Biochemist: The target is RNA 2',3'-cyclic phosphodiesterase from Clostridia: MRLFIGIKTGCEDYLAELQRRLSELGRGRLTERDNLHITLKFLGEVPPHRVKEICGAMAGVSGRPMSLKCLGVHVFNSKGIISCGVGGDTAALRALAAKLEAALETIGFPKENRPFRAHITLARDFRPNPGADVESIPFSGKAFSVKEMILFESAHVGGRLAYLPLYTQQLR

The starting nanobody, numbered sequentially along its chain, is: QVQLQESGGGLVQPGGSLRLSCAASGSISSFILTGWYRQPPGKQREWVATILQTGTLLYADSVKGRFAISRDNAKNTVYLQMNDLKPEDTAVYYCNALKSSGFSWGQGTQVTVSS

Modelled complex:
């Protein structure tokens, strides 16, 4: 099973508008509405019998609900990843990601070499039109609450990529 | 701690069926997951099936298409329907549950598949 732990934002209308404006400035593979998320930890290919211990690790992570904000469009890397930035209580988000990563390390999931960088992928393989500046797209921002983290399976359902919730851990 | 009690084991011929039950002392709707494990004679305990809080069903490859896990929240019971039983399915079967407080295990029920 291909697994990750992430957060749903509830900002899909706001993010879709950013994606619409992005599409006027170039071409790429837009993230499907239902797939828009923040990734906390990528787990990779996991045997189904290990799902139990992952859920156990998630259940042991303490955290409080937090307020975050979807920001504007950024070029995430030179490989054509375009993201929406994340603001608000990002210190609390980084702390949650660090606790989660530490708990998962104890059951054999290595820590990432790179620091946690909160983002929402809007498009992949994006090629801007000549002279386009995706980072100049105007934005107002959209606040949202984070009350849970979710274990997702990344799978193809009917030939389309879907993120299937397996377990939801409430933040309290 | 949640108490778990397995039942429904016994002796069955190859190709036969059994339904195992796991009765919980508390509300199973609050469980993160519930599952079945088995320990064949002289072997280590191995995973069989899991039902997640979301209703997602997971199976070991060796039992896919033959076994079905289900739950009845009103009865606080998890089931394992075992069809087309084979001699290699002979084992002690254990129920397991995960709550925020940790894992709980039943005492096990013997399943013997023999002609």
């Amino acid at each position: 099973m291909r697994l990750f732990i992430g957060i749903k934002t509830g900002c899909e209308d706001y993010l879709a508008e950013l994606q619409r404006r992005l599409s006027e400035l170039g071409r790429g593979r837009l993230t499907e509405r239902d797939n828009l998320h923040i990734t906390l930890k990528f787990l990779g290919e996991v045997p189904p019998h290990r799902v139990k211990e992952i859920c156990g690790a998630m259940a042991g992570v303490s955290g409080r609900p937090m307020s975050l904000k979807c920001l504007g469009v950024h070029v995430f890397n030179s490989k054509g990843i375009i993201s929406c930035g994340v603001g608000g209580d990002t210190a609390a988000l980084r702390a949650l990601a660090a606790k989660l990563e530490a708990a998962l390390e104890t059951i054999g999931f290595p820590k990432e070499n790179r620091p946690f960088r909160a983002h929402i992928t809007l498009a992949r393989d994006f090629r801007p039109n000549p002279g386009a500046d995706v980072e100049s797209i105007p934005f107002s921002g959209k606040a949202f609450s984070v009350k849970e983290m979710i274990l997702f399976e990344s799978a193809h359902v009917g030939g389309r990529l879907a993120y299937l919730p397996l377990y939801t851990q409430q933040l309290r | 701690q949640v108490q778990l009690q397995e039942s429904g084991g016994g002796l069955v011929q190859p190709g036969g069926s059994l339904r195992l039950s796991c009765a919980a002392s508390g509300s199973i709707s609050s469980f993160i997951l519930t599952g079945w494990y088995r320990q064949p004679p002289g072997k280590q305990r191995e995973w069989v099936a899991t039902i997640l809080q979301t209703g997602t069903l997971l199976y070991a490859d060796s039992v896919k298409g033959r076994f079905a896990i289900s739950r009845d929240n009103a009865k606080n019971t998890v089931y394992l329907q075992m069809n087309d039983l084979k001699p290699e399915d002979t084992a002690v079967y254990y129920c397991n549950a995960l709550k925020s407080s940790g894992f709980s295990w039943g005492q096990g029920t013997q399943v013997t598949v023999s002609s």

Structural biologist: Every binding outcome here comes from scoring the interface of a predicted structure, so structures and outcomes alike are computed, not measured.

Biochemist: What does L33W+Q53S+N96Q do to the nanobody?

Structural biologist: It is predicted to weaken binding greatly. In the parent, L33 of CDR1 rests on the target's helical K52 and C55, while Q53 and N96 only graze the target. The variant cannot be placed reliably. Tryptophan may be too bulky against that helix, but the three effects cannot be separated.

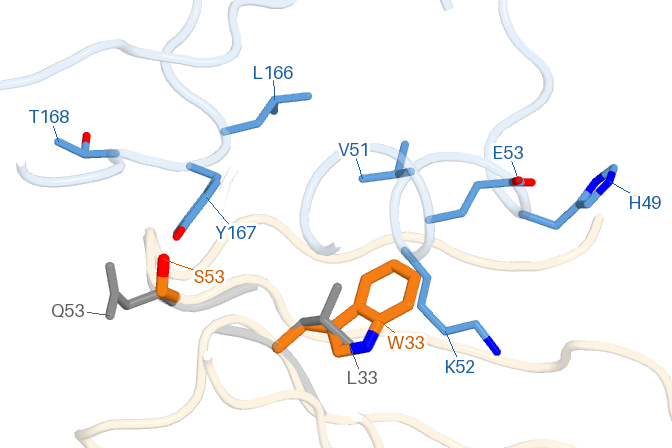
L33W+Q53S overlaid on the parent's pose near target K52 and Y167, with old side chains gray, new ones orange and target residues blue. In every panel, a dashed line is a polar contact in that particular model; the text counts only contacts that most of the models share.

Biochemist: What about T54I alone?

Structural biologist: It scores far below the parent. T54 in CDR2 lies against the target's strand residue L166 and hydrogen-bonds to its backbone. Isoleucine has no hydroxyl for that bond, which may matter in this particular parent, though there is no dependable pose to check.

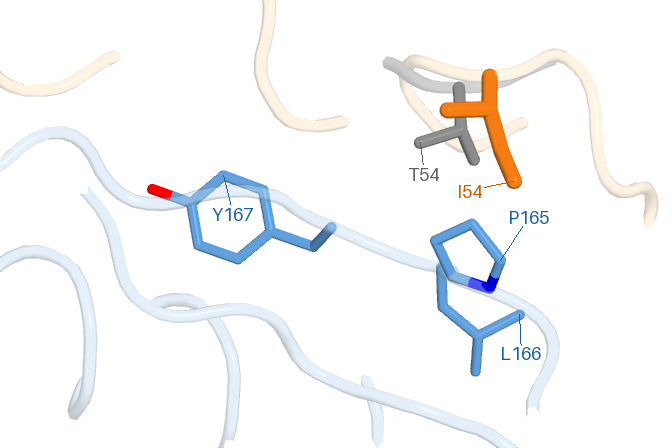
T54I beside target P165, L166 and Y167.

Biochemist: And I32M+T54R+L98V?

Structural biologist: That is predicted to be very damaging. The parent's I32 touches target C55 and Y167, and L98 in CDR3 also meets C55. Reshaping both while putting a long, charged arginine beside target L166 could spoil a largely nonpolar fit, but the new contacts are uncertain.

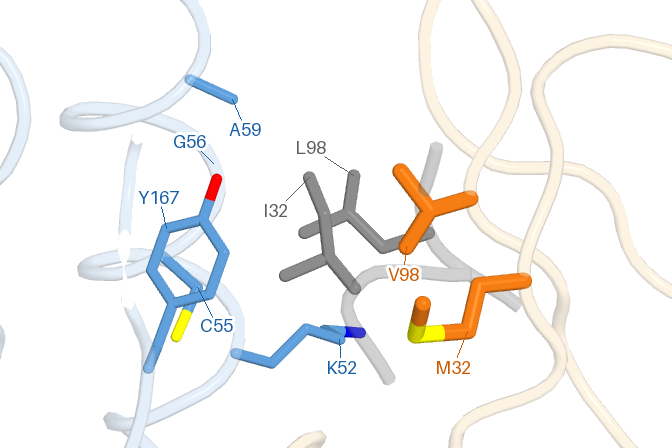
I32M+L98V overlaid on the parent's pose near target C55, G56 and Y167.

Biochemist: How does F31M+K99L+G102L fare?

Structural biologist: It scores far below the parent, with no trustworthy pose. None of these binder positions has a steady target contact beforehand, so contacts don't explain it. A change in loop shape is one possibility.

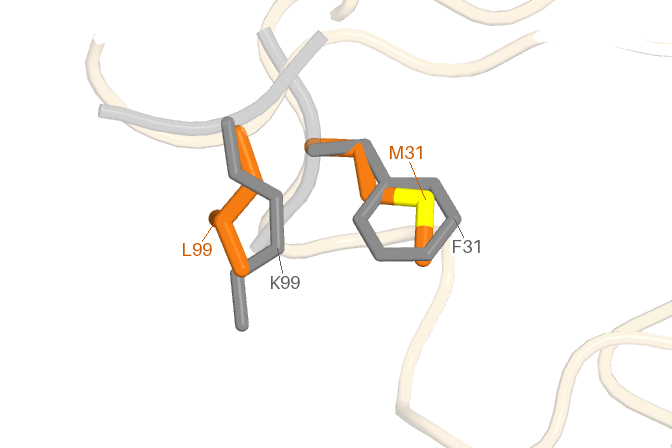
F31M+K99L, with no target residue near enough to draw.

Biochemist: What happens with S30N+T56V+S101P?

Structural biologist: This variant is predicted to strengthen binding and becomes the parent. Of the three, only binder position 56 steadily touches the target, meeting L166 before and after. Valine swaps threonine's hydroxyl for a methyl, plausibly suiting that leucine, and proline may stiffen CDR3. No single replacement can take the credit.

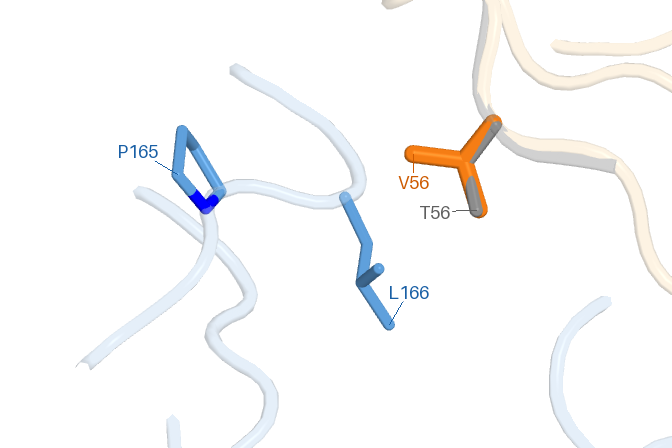
T56V beside target P165 and L166.

Biochemist: And S100G?

Structural biologist: It is predicted to be tolerated, scoring about level with the parent, and is not kept. Serine and glycine both merely brush target A59, so the side chain seems to contribute little.

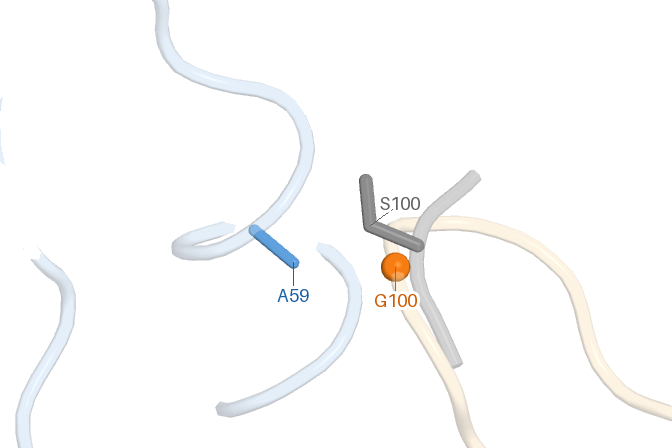
S100G beside target A59.

Biochemist: What of L58Y+L98K+S100H?

Structural biologist: Predicted binding weakens sharply, and the binder's placement becomes uncertain. The parent's L58 covers target M1 and V51, and its L98 lies on target C55 and G56. A larger ring and a charged lysine may suit those nonpolar spots poorly, though the histidine could contribute too.

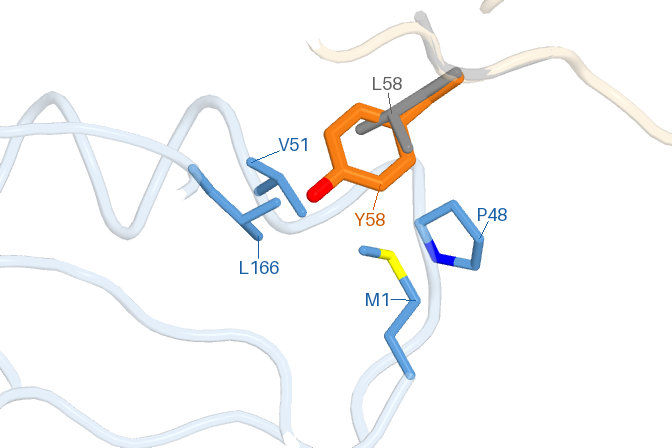
L58Y overlaid on the parent's pose near target M1, P48, V51 and L166.

Biochemist: What does L33F do by itself?

Structural biologist: It scores far below the parent. Leucine reaches both K52 and C55 on the target, whereas phenylalanine keeps only K52. The binder's L98 also loses target C55, and its F103 loses target K52. I infer that the ring, though hydrophobic, fits badly here and disturbs how CDR3 meets the helix.

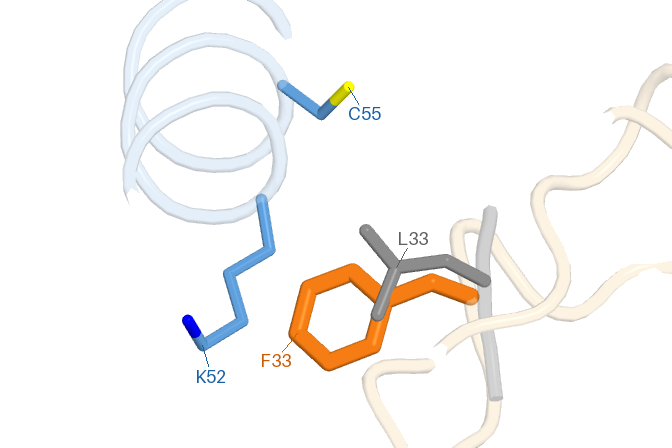
L33F beside target K52 and C55.

Biochemist: And L33G+L98P+F103V?

Structural biologist: The combination is predicted to be severely damaging, and no clear pose emerges. All three original side chains press on the target helix at K52, C55 or G56. Glycine and valine remove much of that hydrophobic surface, and proline may distort CDR3.

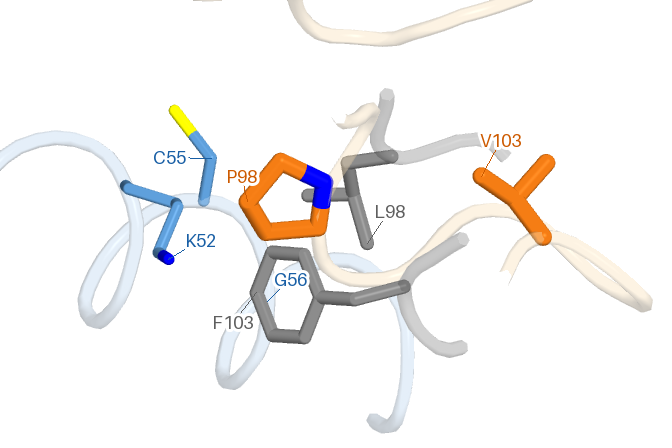
L98P+F103V overlaid on the parent's pose near target K52, C55 and G56.

Biochemist: How about L33F+T54S+L98K?

Structural biologist: It is predicted to weaken binding greatly. Binder positions 33 and 98 both lose target C55. Serine keeps the hydrogen bond to target L166 but loses threonine's packing there. Elsewhere, the binder's I32 gains target A59, its L52 shifts from target V51 to C55, and its F103 leaves target K52. L33F is very damaging alone, so the cost of the other two is unclear.

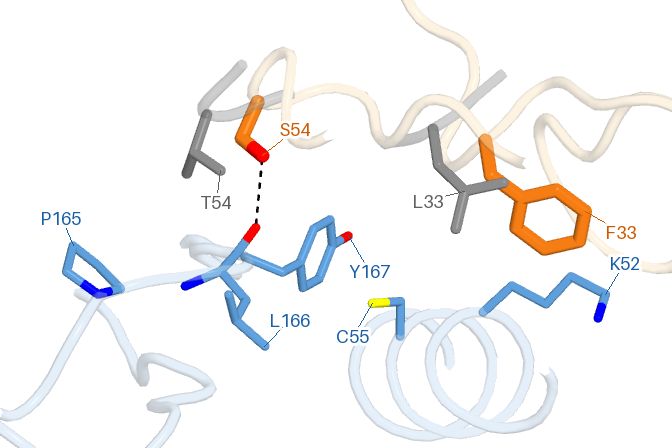
T54S+L33F with target K52, C55 and L166.

Biochemist: What comes of L33A+T54M+L58S?

Structural biologist: It scores far below the parent and has no reliable pose. Shortening the two leucines probably sacrifices packing on target K52, C55, M1 and V51, while methionine cannot reproduce threonine's bond to target L166. Their individual shares are unknown.

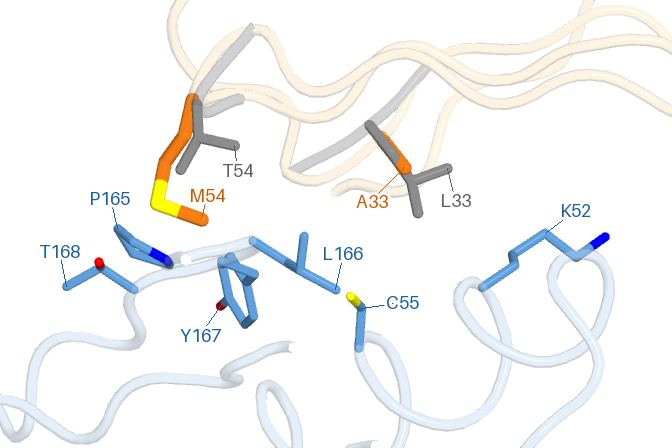
T54M+L33A overlaid on the parent's pose near target K52, C55 and L166.

Biochemist: And T34V?

Structural biologist: It is predicted to be advantageous and is carried into the parent. Neither threonine nor valine steadily touches the target from this CDR1 position, but the binder's N96 gains a hydrogen bond to target K52. The effect looks indirect: valine, similar in shape but nonpolar, may settle the nanobody's own packing and help position N96.

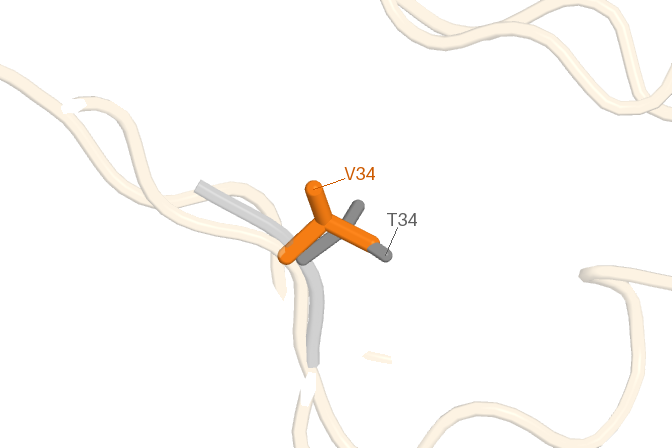
T34V, with no target residue near enough to draw.

Biochemist: What does T54I do in this parent?

Structural biologist: Here it is predicted to be tolerated, scoring about the same, and the parent keeps threonine. Isoleucine still lies against target L166 without the hydrogen bond, while the binder's L52 loses target V51. So that bond is not essential. The four replacements adopted since the earlier T54I variant may support the interface enough to absorb its loss.

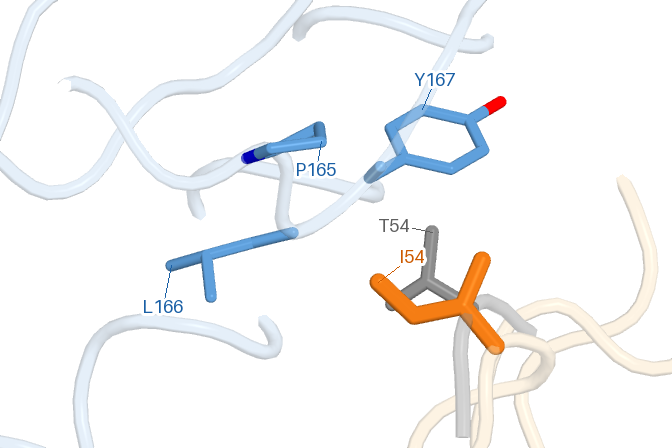
T54I beside target P165, L166 and Y167.

Biochemist: And L52N?

Structural biologist: Predicted binding weakens drastically, leaving no convincing pose. The binder's L52 spans the target's helical V51 and strand residue L166. Asparagine is similar in size but polar, which suggests that this bridge needs a hydrophobic side chain.

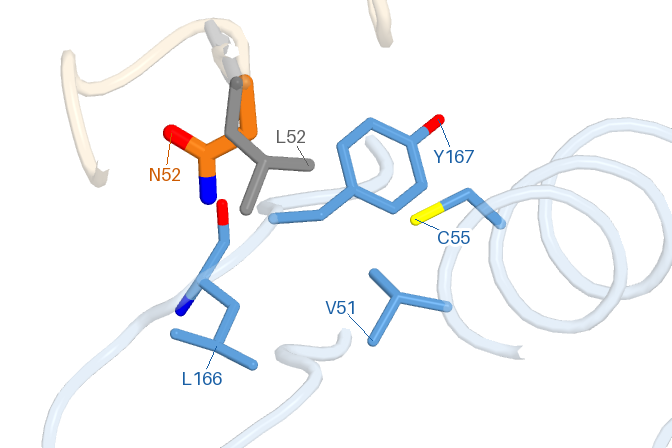
L52N overlaid on the parent's pose near target V51, C55, L166 and Y167.

Biochemist: What about I28V+F31M+G102R?

Structural biologist: It scores below the parent. None of these binder positions holds a steady target contact before or after, yet L98 loses its contact with target G56, perhaps through a loop shift. Both variants that alter the binder's F31 and G102 score lower, but neither isolates the cause.

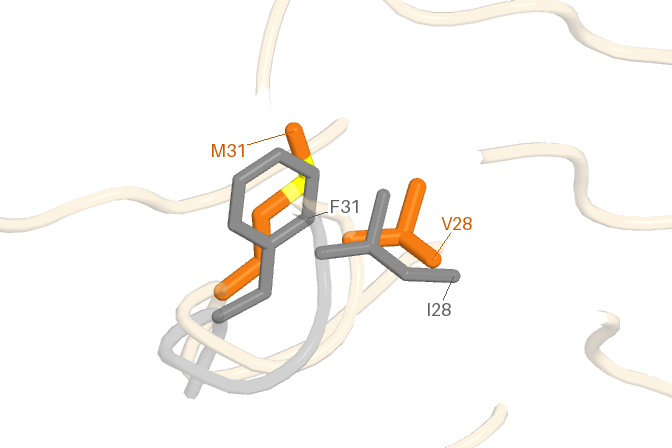
I28V+F31M, with no target residue near enough to draw.

Biochemist: Which design comes out best overall?

Structural biologist: The one carrying S30N+T34V+T56V+S101P, which scores far above the start and has a confidently predicted interface: QVQLQESGGGLVQPGGSLRLSCAASGSISNFILVGWYRQPPGKQREWVATILQTGVLLYADSVKGRFAISRDNAKNTVYLQMNDLKPEDTAVYYCNALKSPGFSWGQGTQVTVSS

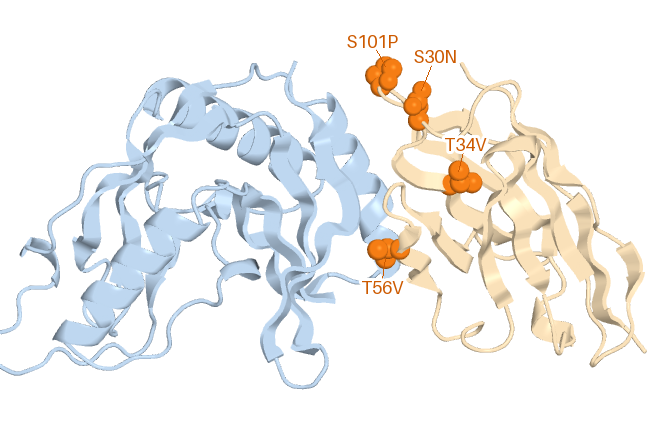
The final complex, with the target pale blue, the binder pale orange and side chains that differ from the start as orange spheres.

Biochemist: So what does this target want from a binder?

Structural biologist: The predictions favor closely fitted hydrophobic side chains across its helix and neighboring strand. The binder's I32, L33 and L98 gather around target C55. Its L52 bridges target V51 and L166, L58 covers target M1 and V51, and V56 meets target L166. Binder T54 adds a bond to that residue's backbone, with isoleucine tolerated only in the improved parent.

Target K52 takes hydrogen bonds from the binder's Y37 and N96 and packing from its L33 and F103. Framework W47 rests on target P48 and H49, although neither it nor Y37 is varied.

The predictions favor keeping valine at binder position 34 and avoiding an aromatic ring at 33 or a polar residue like asparagine at 52. Less certainly, since those replacements come in groups, they disfavor shrinking the binder's contact leucines or F103, putting a charge at 98, and replacing F31 and G102.